# Designing a minibinder for a Sphingobium c-type cytochrome

The target was a c-type cytochrome from Sphingobium, or possibly one domain of it: MTRALLTASLLLFGAVGIGRAGLPPMGVLPAAITDPDLARSDYVENCGGCHGVQGSAAPAALPELRGRVGWFLCTPRTRAYLIRLPNVALSRIKDNQQLADMMNFVVFGLGGGSVPQGSAPFTAEEIAHERRFALSSASLTAERARHVETAIRQCHAPASLRQLFPSKAR

The starting design was a 72-residue minibinder: QGYSREEVFAIAREQLPPEHFDRLVERVRAALAAGRRPARPRRVSPQMLGQYKRFRSPADREELFFVMLLRL

Modelled complex:
């Protein structure tokens, strides 16, 4: 007789969020995030008004992040692309560890199952280096398209990554 | 300039359906009771607070207010 083993696997990094209808679940946040609640609130302040407070419903016409953005961890260039987005690189967050924490919330938390196995978290050093090379707003569409193709070709991301809003494309 | 926790609660009370506001209050109490406080409290600016107007979903507004209240 036996039983029962349990369910203790969800204890430490916060519960995997209850799966809300239609949203991919949040991922487990890496231990490298020094302040997870600040990281989430920084995302909401700096990004959430455009990408949605939960990364999936945007009031603006910007890409859905939830369950998708983690694919950009898969190569050094796709990682750099995320940091070089002007709203990231030029954000008012001057502390590079704080910015790394926010970006790790985005890619591991919101990105969830889209994170390739073995992906390393962003470090403050990587953030400090890459944020010096902010992309121009005029190049963002072409830059995203290029990095999406890299993720699909080299990292086996799904072709649906080409769509900005796959949950709303019908 | 910034908003206090009480001011954010007052706005959330006006801008959420009652069931979402009641859930918000309980979520904030539970988080604070569990010791979830920011290591470095941050202001809720008028720009951050005004973001609730960009969301029509009560669930998204509730989540936004929760993040603001826990940030303080």
């Amino acid at each position: 007789m036996t039983r029962a083993l349990l369910t203790a696997s969800l204890l430490l990094f916060g519960a995997v969020g209850i799966g809300r209808a239609g949203l991919p679940p949040m991922g487990v946040l890496p231990a490298a995030i020094t302040d997870p609640d600040l990281a989430r609130s920084d995302y909401v302040e700096n990004c959430g008004g455009c990408h949605g407070v939960q990364g999936s419903a945007a009031p603006a016409a910007l890409p859905e992040l939830r369950g998708r953005v983690g694919w950009f961890l898969c190569t050094p260039r796709t990682r750099a692309y995320l940091i070089r987005l002007p709203n990231v690189a030029l954000s008012r967050i001057k502390d590079n560890q704080q910015l790394a924490d926010m970006m790790n919330f985005v890619v591991f938390g919101l990105g969830g199952g889209s994170v390739p196995q073995g992906s390393a978290p962003f470090t403050a050093e990587e953030i400090a280096h890459e944020r010096r090379f902010a992309l121009s707003s005029a190049s963002l569409t072409a830059e995203r398209a290029r990095h999406v193709e890299t993720a699909i070709r080299q990292c086996h991301a799904p072709a649906s990554l080409r769509q900005l809003f796959p949950s709303k494309a019908r | 300039q910034g908003y206090s926790r009480e001011e954010v609660f007052a706005i959330a009370r006006e801008q959420l359906p009652p069931e979402h506001f009641d859930r918000l209050v309980e979520r904030v109490r539970a988080a604070l009771a569990a010791g979830r406080r920011p290591a470095r409290p941050r202001r809720v600016s008028p720009q951050m607070l005004g973001q609730y107007k960009r969301f029509r979903s009560p669930a998204d507004r509730e989540e936004l207010f929760f993040v603001m209240l826990l940030r303080l």

Every structure and outcome here was predicted by computation, and none was measured.

## Helices 3 and 4 against target Val44

Introducing M48I gave a predicted decline in binding. Met48, in binder helix 3, had only grazed target Ser41, Val44 and Glu45, and the variant could not be placed reliably on the target. Isoleucine branches next to the backbone, which may have suited this helical site poorly.

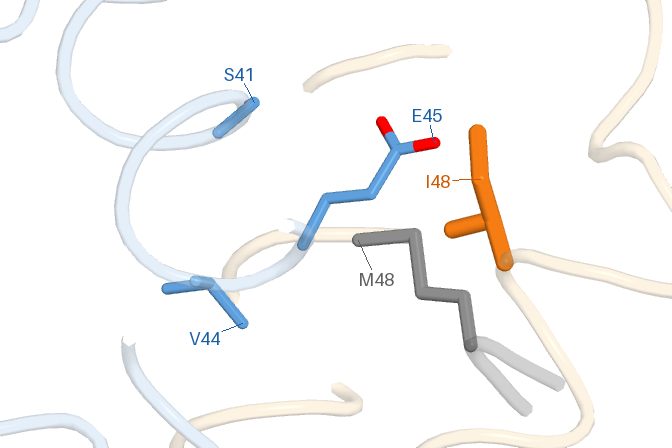
M48I beside target Ser41, Val44 and Glu45, with the old side chain gray, the new one orange and target residues blue. In every panel, a dashed line is a polar contact in that particular model; only those that persist from model to model count as bonds in the text.

Relative to the incumbent, the best design so far, V67L was likely detrimental to binding. Val67 in binder helix 4 had rested against target Arg40, Ser41 and Val44, whereas leucine yielded no dependable pose. The longer side chain perhaps crowded the target helix.

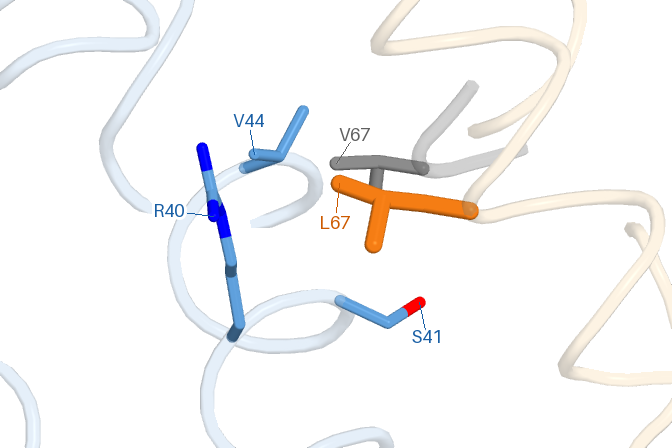
V67L with target Arg40, Ser41 and Val44.

Per the model, L64Y probably lowered affinity. Leu64, also in binder helix 4, had lightly touched target Val44 and Val53, and with tyrosine the binding mode became uncertain. A polar hydroxyl may have been unwelcome beside these valines.

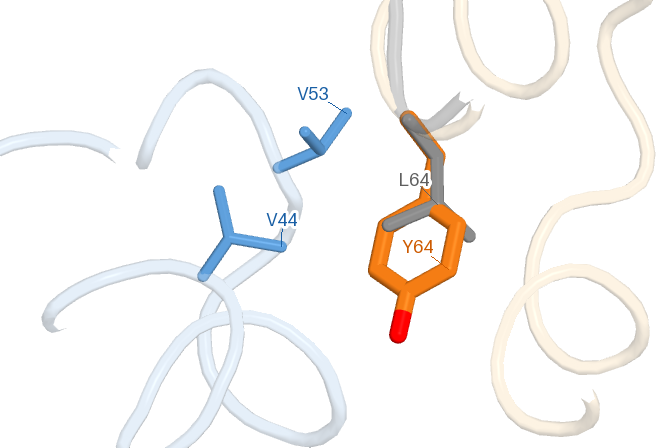
L64Y, overlaid on the earlier design's pose, with target Val44 and Val53.

The short version for Q51E was likely worse binding. Gln51 in binder helix 3 had brushed target Val44, Glu45, Gly48 and Gly49, and the variant found no convincing position. Glutamate cannot donate hydrogen bonds as glutamine does, and its charge may have repelled target Glu45.

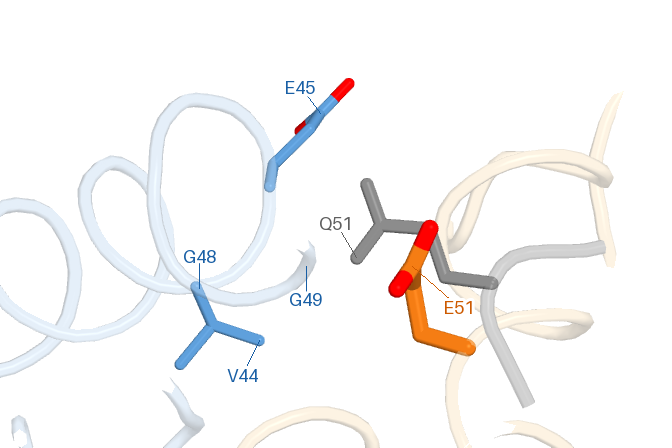
Q51E with target Val44, Glu45, Gly48 and Gly49.

## The charged pair of target Asp37 and Arg40

The next variant, R36K/L70T, was predicted to bind more loosely than the incumbent. Binder loop residue Arg36 had formed a salt bridge with target Asp37, which Leu70 in helix 4 had only skimmed. No reliable complex emerged. Lysine kept the charge with less reach and threonine reduced the nonpolar surface, but neither could be blamed individually.

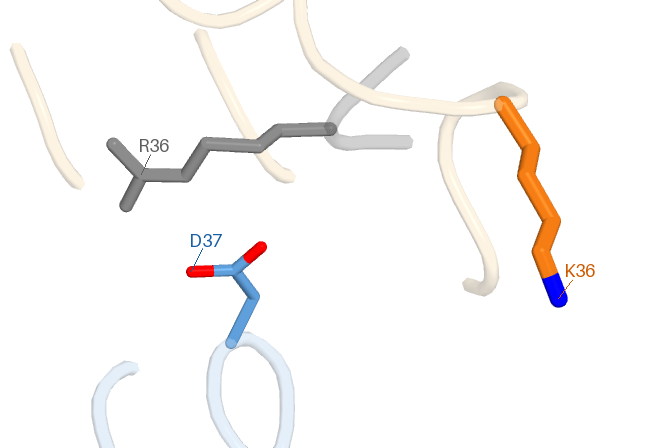
R36K, overlaid on the earlier design's pose, with target Asp37.

Introducing E63V brought an expected decline in binding. Glu63 in binder helix 4 had made a salt bridge with target Arg40 while lying against target Val53. Valine could offer nonpolar contact but no charge, which may explain why the pose was left unresolved.

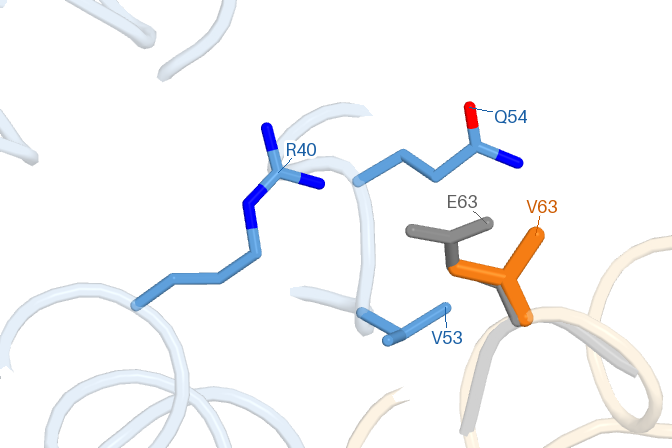
E63V, overlaid on the earlier design's pose, with target Arg40, Val53 and Gln54.

E63N was likely detrimental relative to the incumbent. Asparagine is polar but shorter and neutral, and this variant also lacked a trustworthy pose. Polarity alone apparently could not replace the salt bridge to target Arg40.

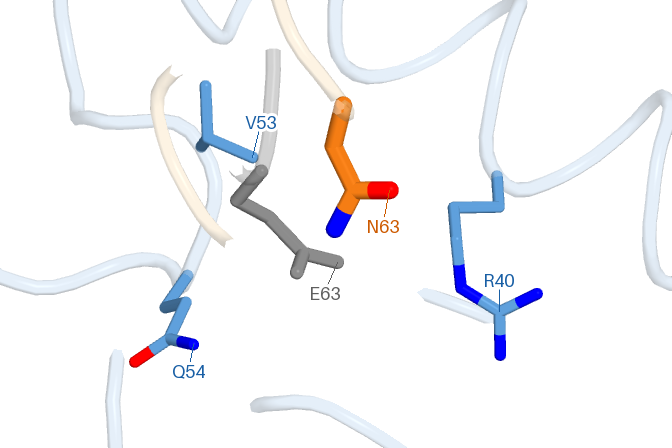
E63N with target Arg40, Val53 and Gln54.

## Helices 3 and 4 and their connecting loop

Per the model, F55Y probably boosted affinity greatly, and it became the incumbent. Phe55, in the binder's connecting loop, had packed against target Gly52 and Val53. Tyrosine kept that packing and added hydrogen bonds to the backbone of target Gly48 and Val53. Glycine leaves the main chain accessible, so the new hydroxyl plausibly anchored the ring there. Nearby, binder Met48 settled against target Val44, and binder Gln51 gained packing on target Gly49 as binder Arg54 lost it.

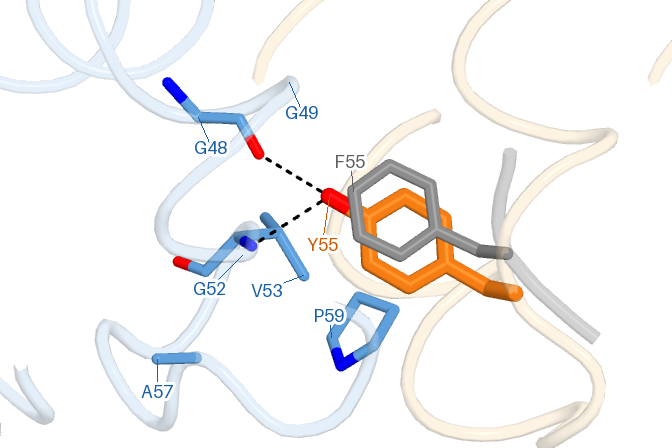
F55Y with target Gly48, Gly49, Gly52, Val53, Ala57 and Pro59.

The short version for E63G, made on this new incumbent, was likely much worse binding. Glycine removed the side chain that had met target Arg40 and Val53, and the binder had no clear placement. Besides losing the charge, helix 4 may have become less stable.

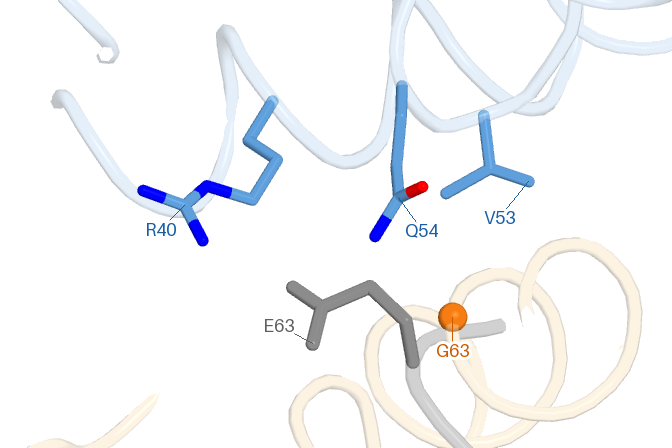
E63G with target Arg40, Val53 and Gln54.

The variant L64F/F66E was modelled as a tighter binder than the incumbent, and both helix 4 substitutions were carried forward. Phe64 packed against target Val44, which leucine had only grazed. Glu66 formed a salt bridge with target Arg40, where phenylalanine had made no lasting contact. Both suited their partners chemically, but their contributions could not be separated.

The pose also shifted. Binder Arg37 gained a backbone hydrogen bond with target Asp37, and binder Pro38 packed against that aspartate, while binder Arg36 lost its salt bridge to it. Target Val44 lost its packing with binder Met48 and its backbone hydrogen bond with binder Gln51. Binder Arg27 came near the like charge of target Arg40.

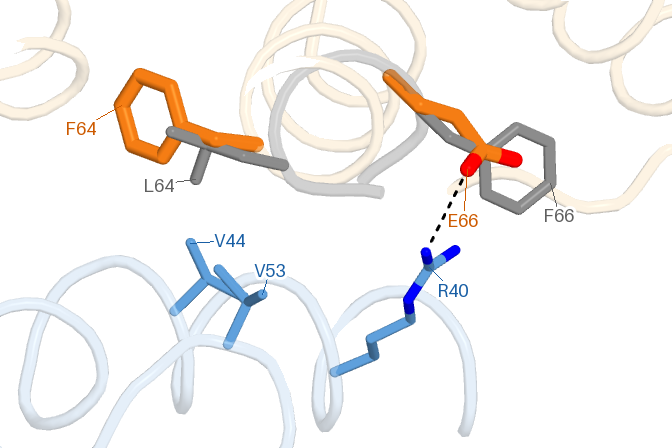
L64F/F66E with target Arg40, Val44 and Val53.

Introducing M48L gave a predicted improvement in binding, and the substitution was kept. Both residues packed against target Glu45, and binder Tyr55 lost some packing on target Gly48, so the contacts did not explain the gain. Leucine favors helices more than isoleucine does and is less flexible than methionine, which may have helped, although M48I had been tried in an earlier design.

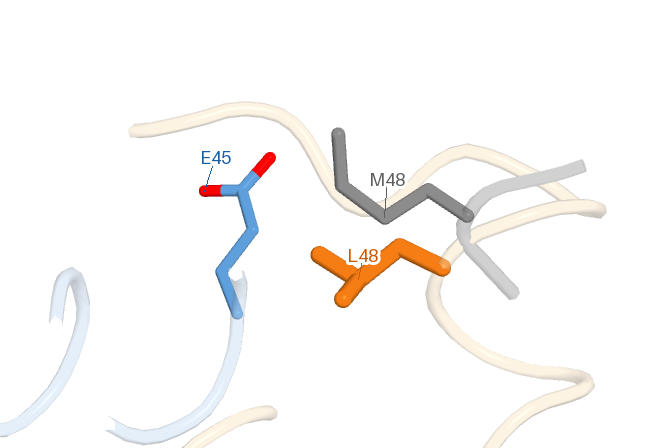
M48L with target Glu45.

## The loop facing target Asp35, and helix 4

P38R was likely very detrimental to binding relative to the incumbent. Binder Pro38 had lain against target Asp37 and Leu38, but arginine made no persistent contact, despite the acidic residues nearby. The backbone hydrogen bonds from binder Arg37 to target Asp37 and from binder Ala39 to target Asp35 also disappeared. Binder Arg36 regained its salt bridge and binder Tyr55 its bond to the target Val53 backbone, evidently without compensating. Proline's rigidity had probably held this loop in shape.

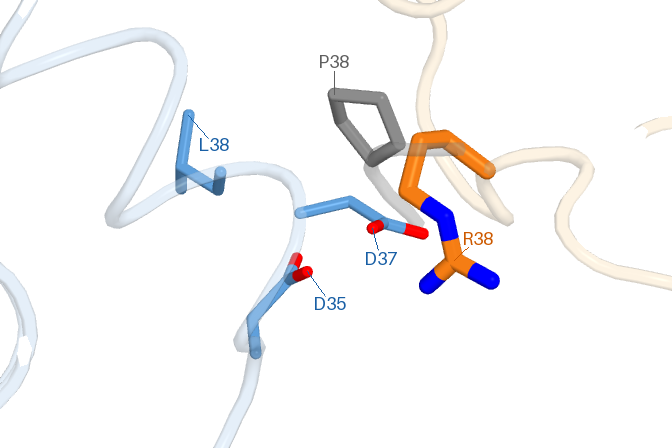
P38R with target Asp35, Asp37 and Leu38.

Per the model, E63Q/L70T probably lowered affinity sharply. In the incumbent, binder Glu63 paired with target Arg40, packed against target Val53 and Gln54, and hydrogen-bonded to that glutamine, while binder Leu70 just reached Arg40. The variant had no credible pose. Glutamine preserves glutamate's shape, so the lost charge was a natural suspect, but L70T could have contributed.

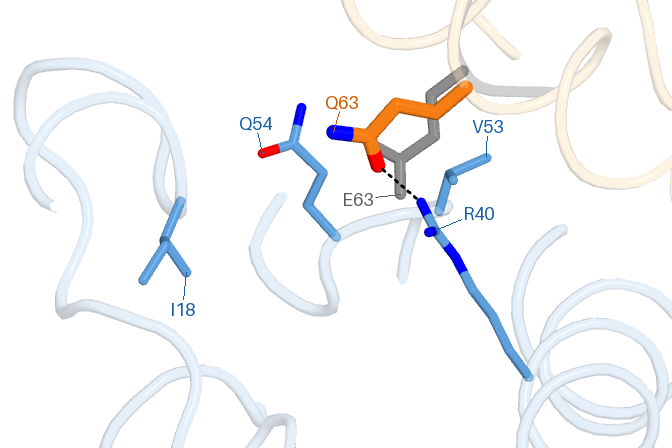
E63Q with target Ile18, Arg40, Val53 and Gln54.

The short version for R37M/E63F was likely far worse binding. Binder Phe63 packed against target Met26, Arg40, Val53 and Gln54 but gave up glutamate's salt bridge and hydrogen bond. In the binder loop, Met37 lost the backbone bond to target Asp37, and Pro38 lost its packing. Binder Gln51 no longer bonded to the target Glu45 backbone.

Binder Tyr55 regained packing on target Gly48, and binder Arg36 paired with target Asp37 while nearing the like charge of target Arg40. Broader packing apparently did not offset the losses, though either substitution could have caused the decline.

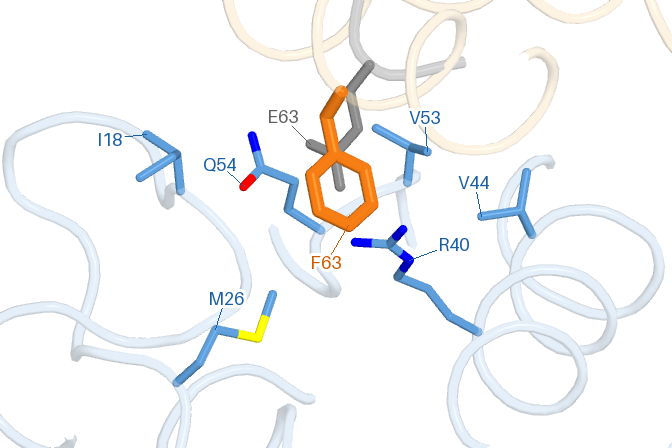
E63F with target Ile18, Met26, Arg40, Val44, Val53 and Gln54.

The variant A39S was predicted to bind about as tightly as the incumbent, which stayed in place. This binder loop position kept its backbone hydrogen bond to target Asp35, and serine added a side-chain bond to the same residue. That bond may have merely replaced equally good ones with water.

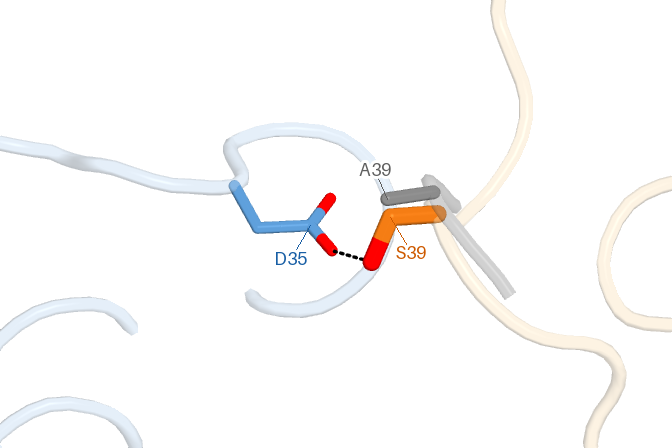
A39S with target Asp35.

Introducing F64E produced a steep predicted decline in binding. Binder Phe64 had covered target Val44, and with glutamate no pose could be trusted. Burying a charge against valine is costly, and together with L64Y this suggested that the site favored a wholly nonpolar side chain.

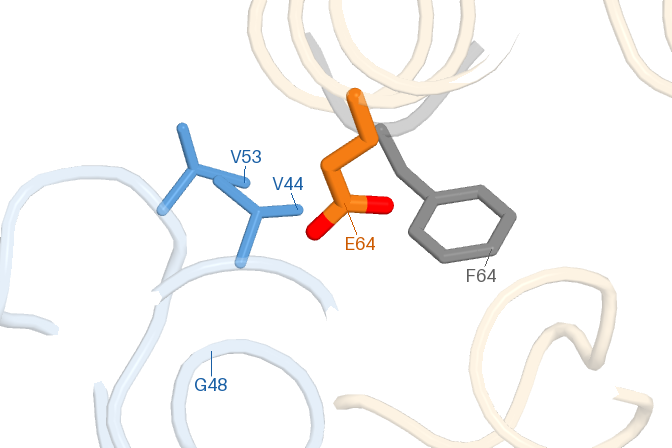
F64E with target Val44, Gly48 and Val53.

## What the target wanted from a binder

The best design carried M48L/F55Y/L64F/F66E, had a confidently modelled interface and was predicted to bind far better than the start: QGYSREEVFAIAREQLPPEHFDRLVERVRAALAAGRRPARPRRVSPQLLGQYKRYRSPADREEFFEVMLLRL

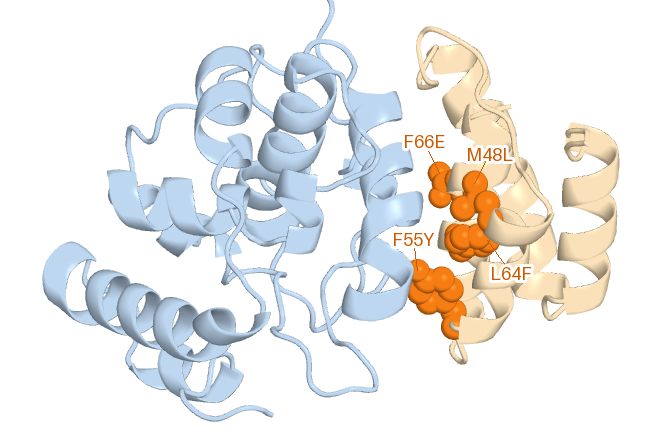
The final complex, with the target pale blue, the binder pale orange and side chains that differ from the start as orange spheres.

The predictions favored acidic side chains facing target Arg40. Every variant that replaced binder Glu63 fared worse, and binder Glu66 offered another salt bridge, although it arrived together with Phe64. Along the same target helix they favored nonpolar packing, with binder Phe64 and the compact Val67 at Val44, and binder Leu48 against Glu45.

The clearest gain came from binder Tyr55, which combined ring packing on target Gly52 and Val53 with a hydrogen bond to the Gly48 backbone. Binder Gln51 and Arg54 also bonded to the target backbone, at Glu45 and Gly49. Binder Pro38 appeared to support the loop's backbone bonds to target Asp35 and Asp37, while position 39 accepted alanine or serine. Untested but present in the final model were the salt bridges from binder Asp60 to target Arg20 and from binder Arg71 to target Glu45.

On the binder, the predictions argued against removing the charge at 63, placing polar groups at 64, lengthening Val67, putting an acid at 51 or isoleucine at 48, and trading Pro38 for arginine.